A cysteine in a beta strand, flanked by a phenylalanine and an alanine, marked the site on Rpo8, a subunit of the DNA-directed RNA polymerase of Metallosphaera. Its strand offered a nanobody backbone hydrogen bonds, while a neighboring helix and loops supplied nonpolar surface.

The target sequence was: MLSSYSFSEMCKIDSIKKGELRDLLIVAVRCQDTEFNLDMISSLNMFKDGENVNVILSKERPDFTEKDFCAHGYVVTQKKKGDGTFVTIISFFGPLLRISSKDDFLKRAGLNVMDHVYFCVRKSE

The starting nanobody was: QLQLVESGGGLVQAGGSMRLSCAASKSIAIIEMGWHRQAPGKQRELVAKIIGGSTDYADSVKGRFTISRDNTKNTVYLQMNSLKVEDTAVYYCAAGAFFFMRTYWGQGTQVTVSS

In silico complex, binder last:
């Protein structure tokens, strides 16, 4: 069976904007019920607004090519906001990935705080 | 995309010195830079890496090679002293980040150490 990924969806690059820190961008990726906000080093960015992408989270190192963006990190925390929204933070030992969802994302993905994960964004093949 | 161009290679006598340069097309201030080499018939190996003010070296080059960077010029250097014939290889500049699994490579520059 192919359920080796904690998360895998076809998504869209919603925006790419300058972040608060010099040399960083925020790449917003819109998925079905989930939004990813990825800190990106501007000199390493390979994405454009409106691109269709496959977003993957995996506990195991996935196969990937030079056309894919992949990063290794760990789950820092998940917070439930007053409006019921969940925000999950993954750190890449500096840059952050912020995951916004209406549900408990960690439970849905089978992840726990301090789990190491691989995060990949693949351009449509 | 980030492009890397090496220069400074060539022929040098054993015991000599040589300095390699790697010019980047974009800012390298917050990313990990390194030098790798590939000798004929061998696998590519890490020689030196630098991130921020922190450096690391392969055991075979410690004390002889120094990696440095100039962020205002987007350039990384490899100063190679006390060169040995076994240092003969194609030297590649590499850019990446510990947390990003993609590595950007230059075209390589040949270093040949004659006895």

Nothing was measured in a laboratory: the structures were predicted, and each effect was judged from the modelled interface. Numbering ran sequentially along each chain, with no antibody scheme.

At the start, the binder's CDR3 loop paired its backbone with that cysteine, C70, and with target H72, while CDR1 lay against target D23, L24, I41, S43 and L44. Each trial made a replacement in the best design so far, called the reference.

The first trial was F99L in CDR3, where the phenylalanine touched target I41, F92 and P95 and shared a backbone hydrogen bond with H72. Per the model, F99L probably lowered affinity. The variant could not be placed reliably on the target, so its contacts were unknown, but leucine may have covered this nonpolar patch less well than a ring.

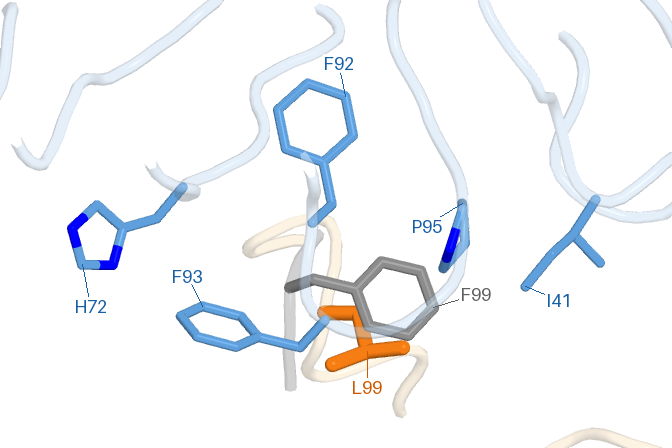
Binder F99L, with the old side chain in gray, the new in orange, and target I41, H72, F92, F93 and P95 in blue. Dashes in these pictures mark polar contacts in a single prediction; the text follows the consensus of the predictions, so the two can differ.

R102P replaced a CDR3 arginine that hydrogen-bonded to the backbone of target E66. Compared with the reference, it was predicted to reduce affinity. No dependable pose emerged. Proline has no hydrogen to donate and restricts the backbone, and either property could have been responsible.

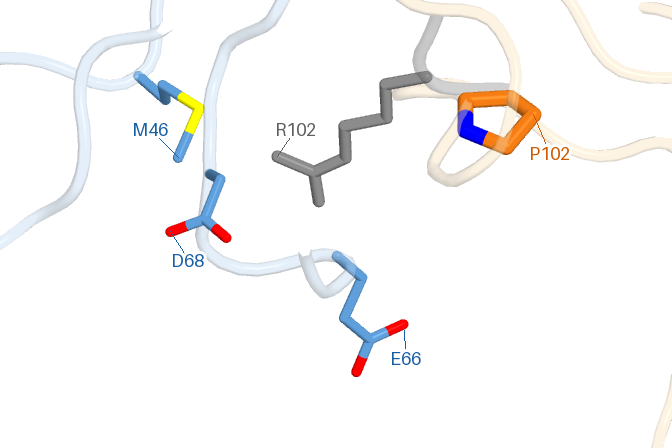
Binder R102P beside target M46, E66 and D68.

In CDR1, S27G removed the side chain of a serine whose backbone hydrogen-bonded to target S43. The predicted hold on the target was looser, and the binding geometry was uncertain. Glycine can make the same backbone bond, so the cost may have come from added flexibility in the loop.

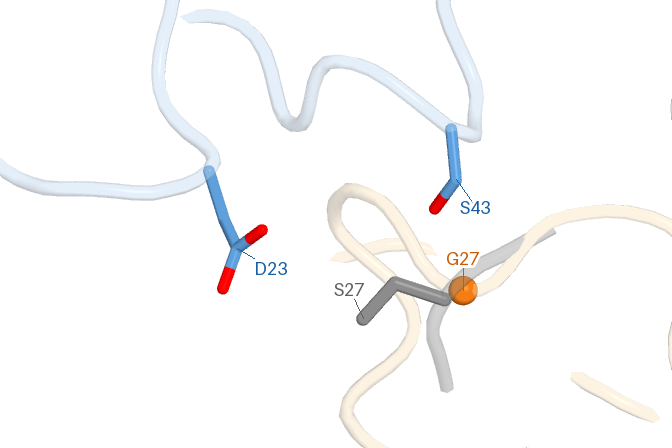
Binder S27G, laid onto the reference pose, near target D23 and S43.

K26S shortened the adjacent CDR1 lysine, which rested against target S43 in the helix. The replacement made predicted binding weaker. The model settled on no clear arrangement, though serine plausibly lacked either the reach or the charge of lysine.

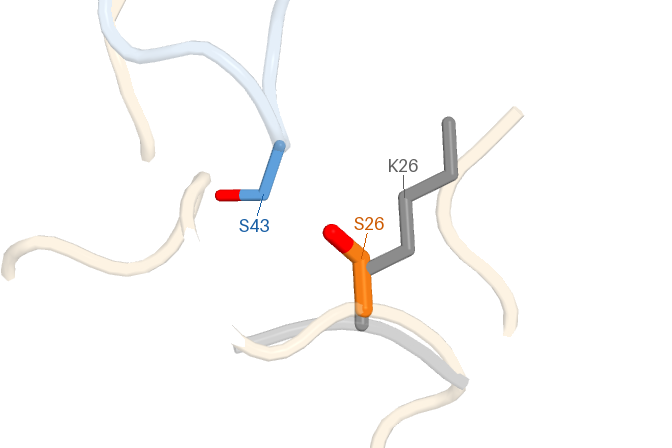
Binder K26S, laid onto the reference pose, near target S43.

K26R exchanged the same lysine, in contact with target S43, for arginine. Per the model, this probably did not alter affinity, and the starting design remained the reference. Arginine kept the contact, while binder R102 came against target E66 and binder F100 left target M40. Either long, positively charged side chain seemed to serve.

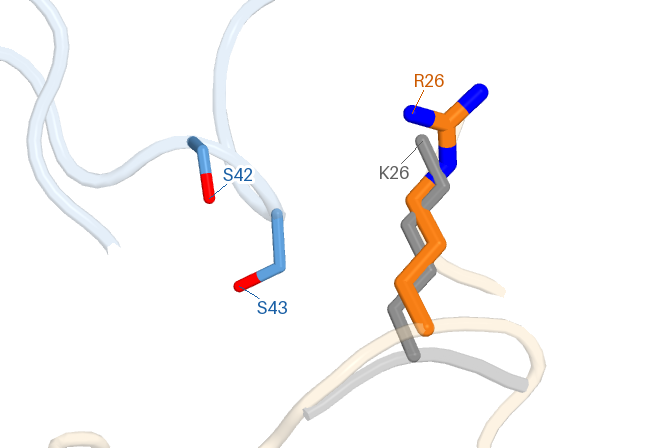
Binder K26R beside target S42 and S43.

M101L changed a CDR3 methionine that touched target R61, F64, C70, A71 and Y118 and paired its backbone with C70. Compared with the reference, it was predicted to enhance affinity, and it was carried forward. Leucine kept the backbone bond and the contacts with F64, C70 and Y118. Elsewhere, binder R102 gained packing against target E66, and binder F100 lost target A71. Leucine is less flexible than methionine and may have fitted this partly aromatic surface at a smaller cost in freedom of movement.

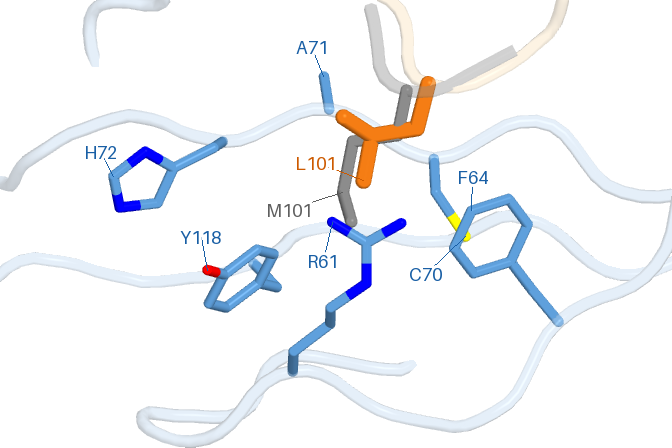
Binder M101L among target R61, F64, C70, A71, H72 and Y118.

F98R put a charged side chain in place of a CDR3 ring that leaned on target F93. The computed hold was neither tighter nor looser, and F98 stayed. Arginine found no lasting partner on the target, which suggested that the contact between the rings had contributed little.

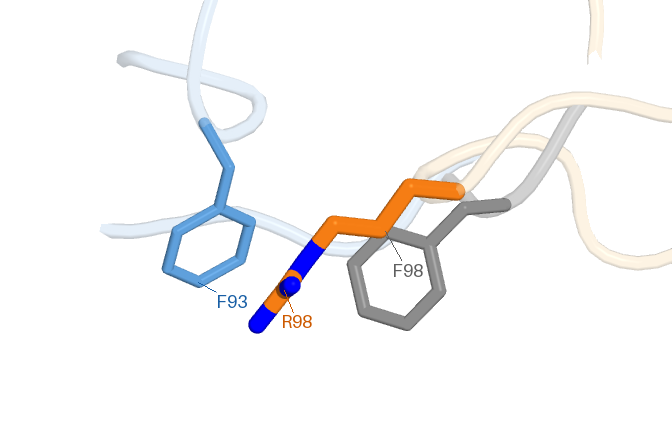
Binder F98R beside target F93.

I30L moved the branch point of a CDR1 side chain that touched target D23 and I41 in the reference. It made predicted binding essentially no different and was not retained. Leucine reached both residues and also target L24, while binder S27 gained a hydrogen bond to D23. The added contacts brought no evident benefit.

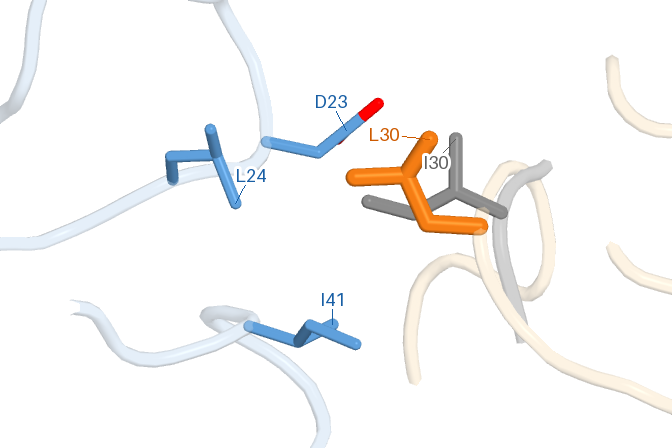
Binder I30L beside target D23, L24 and I41.

I30M gave the same position an unbranched chain in place of the isoleucine lying on target D23 and I41. Per the model, affinity was probably unchanged, so I30 remained. Methionine touched target D23 and L24, but both it and binder F99 were out of contact with I41, while binder Q1 met target M46. The position appeared tolerant of different nonpolar shapes.

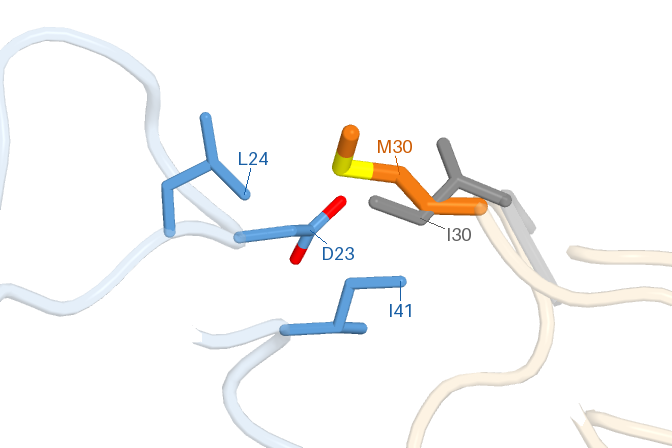
Binder I30M beside target D23, L24 and I41.

F100L removed a CDR3 ring that, in the reference, lay against target L44 of the helix and F69 of the strand. It was predicted to enhance affinity and became the new reference. Leucine retained only F69, while binder L2 in the framework met target L44 and binder F99 lost target I41. A smaller residue may have let the loop settle more comfortably between helix and strand.

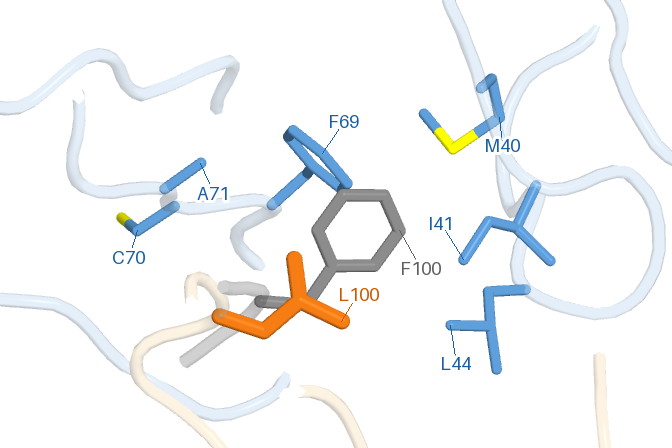
Binder F100L among target M40, I41, L44, F69, C70 and A71.

L100V shortened that leucine, whose partner was target F69. The predicted hold was tighter, and valine was carried forward. It still touched F69, while binder F99 regained target I41 and binder L2 lost target L44. This too suggested limited room, and valine's preference for an extended backbone may have suited a position between two residues paired with the target strand.

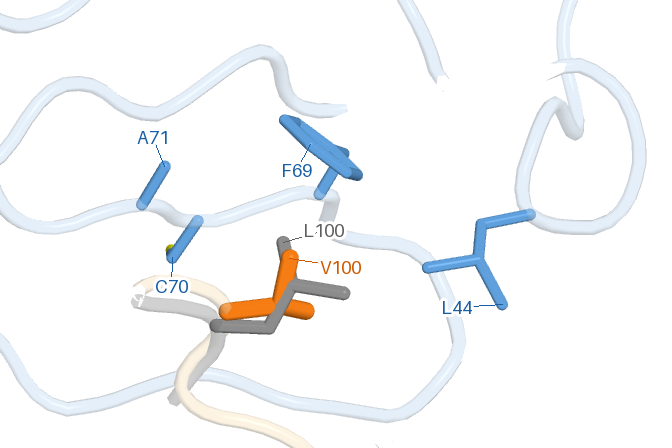
Binder L100V beside target L44, F69, C70 and A71.

I31L altered a CDR1 isoleucine in contact with target I41 and L44. It made predicted binding stronger and joined the reference. Leucine had the same partners, and binder L2 returned to target L44. These contacts did not clearly explain the gain, although the shifted branch may have matched the nonpolar surface better.

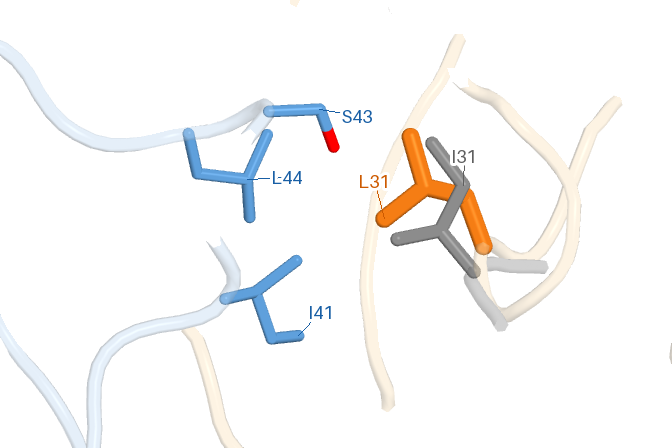
Binder I31L beside target I41, S43 and L44.

F99I replaced the CDR3 phenylalanine that spanned target I41, F92 and P95 and bonded through its backbone to H72. Per the model, it probably lowered affinity sharply. Isoleucine kept the backbone bond and F92 and touched target F93, but lost I41 and P95. Binder L101 also lost target R61 and H72, and binder L2 lost target L44, although binder S27 gained a hydrogen bond to target D23. A short, branched chain apparently could not bridge the patch as the ring had.

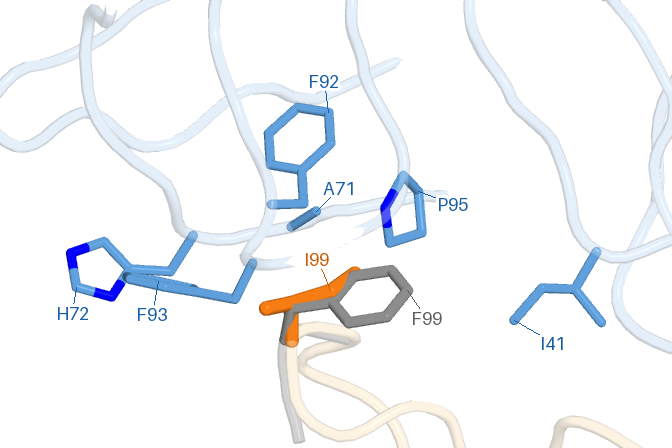
Binder F99I among target I41, A71, H72, F92, F93 and P95.

L101Y introduced a ring where the reference's leucine now touched target R61, F64, C70, A71, H72 and Y118, with a backbone bond to C70. Compared with the reference, it was predicted to reduce affinity greatly. Tyrosine kept the bond but lost F64, A71 and H72. Binder L2 and V100 both left target L44, whose backbone gained a hydrogen bond from binder Y104. The ring was probably too bulky to sit where leucine had.

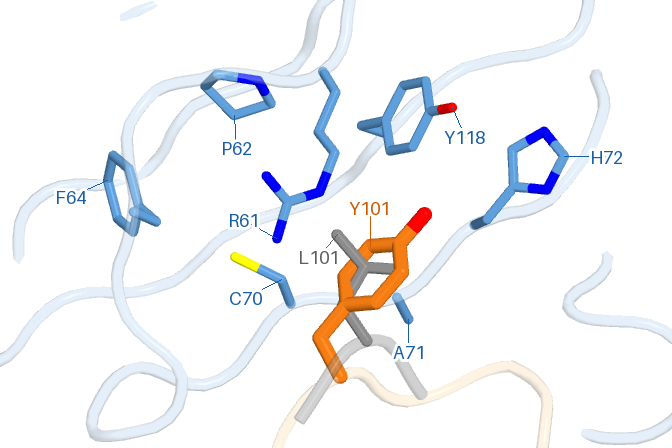
Binder L101Y among target R61, P62, F64, C70, A71, H72 and Y118.

F99M placed a flexible chain where the phenylalanine met target I41, F92 and P95 and paired with the H72 backbone. The modelled hold was looser, and F99 stayed. Methionine preserved all of these interactions, so the contacts alone did not explain the loss. A flat, rigid ring may have packed more closely against the same partners.

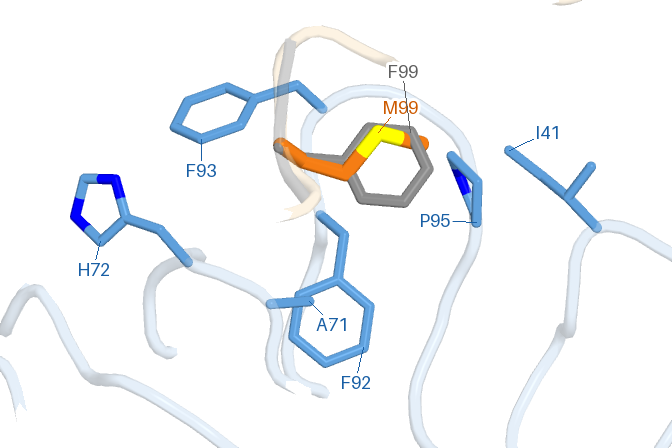
Binder F99M among target I41, A71, H72, F92, F93 and P95.

L101P replaced the leucine that lay against target F64, Y118 and their neighbors and paired with the C70 backbone. It made predicted binding much weaker, and the model gave no trustworthy placement. Proline lacks an amide hydrogen and fits poorly in strands, so it likely disrupted the pairing as well as the side-chain packing.

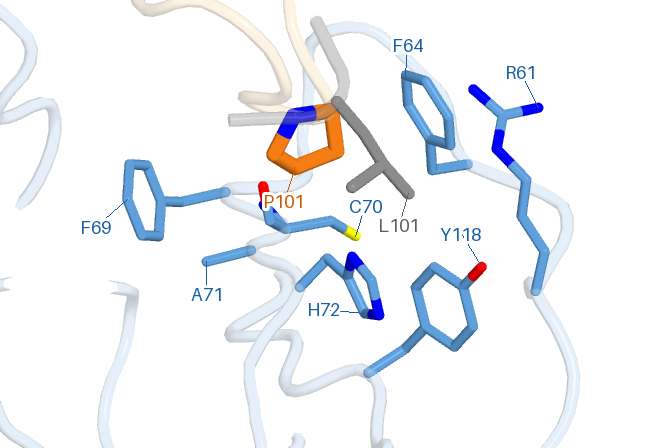
Binder L101P, laid onto the reference pose, among target R61, F64, F69, C70, A71, H72 and Y118.

S27N enlarged the CDR1 serine whose backbone bonded to target S43. Per the model, it probably left affinity about the same, and the reference stood. Asparagine kept that bond and added one to target D23, while binder L2 lost target L44. The new bond may only have repaid the cost of taking polar groups out of water.

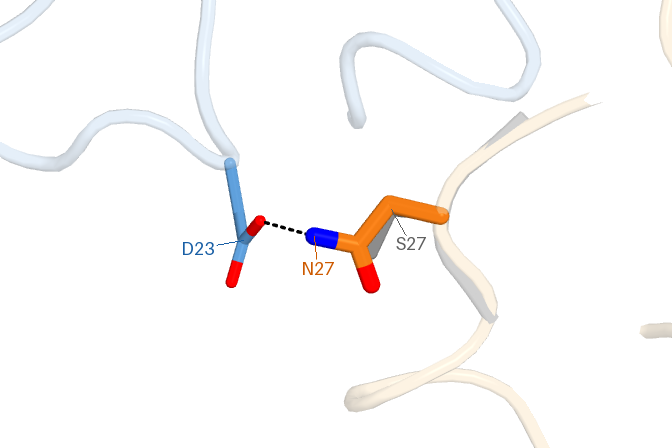
Binder S27N beside target D23.

The best design of the series carried I31L, F100V and M101L, and was predicted to bind far more strongly than the start, in a confidently modelled pose.

Its sequence was: QLQLVESGGGLVQAGGSMRLSCAASKSIAILEMGWHRQAPGKQRELVAKIIGGSTDYADSVKGRFTISRDNTKNTVYLQMNSLKVEDTAVYYCAAGAFFVLRTYWGQGTQVTVSS

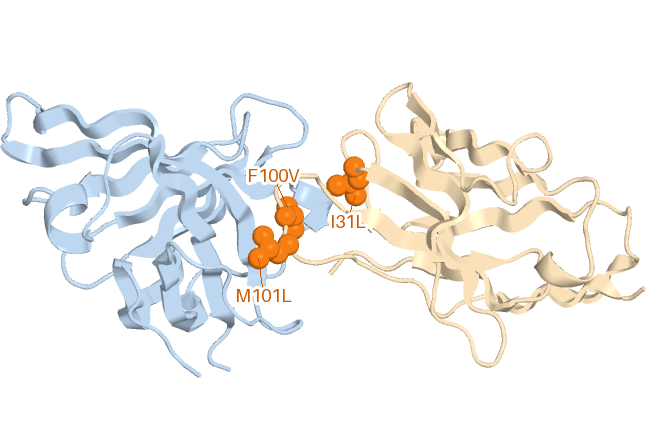
The whole final complex, with the target in pale blue, the binder in pale orange, and the side chains that differ from the start as orange spheres.

The predictions favored an interface carried by binder positions 99 to 101, with the backbone paired to target C70 and H72 and each side chain sized to its own patch. Position 99 did best with phenylalanine across target I41, F92 and P95. Position 100 preferred a small, branched valine against target L44 and F69, and position 101 preferred leucine against target F64, C70 and Y118. In support, the model favored leucine at binder position 31 on target I41 and L44, a long basic residue at 26 beside target S43, and arginine over proline at 102 near target E66. Binder positions 30 and 98 tolerated the replacements tried, and 27 accepted serine or asparagine.

The predictions argued against giving up the ring at 99, placing a ring at 100 or 101, putting proline at 101 or 102, and trimming CDR1 to serine at 26 or glycine at 27. Across the series, side-chain shape and backbone compatibility appeared to be better guides to predicted affinity than added contacts.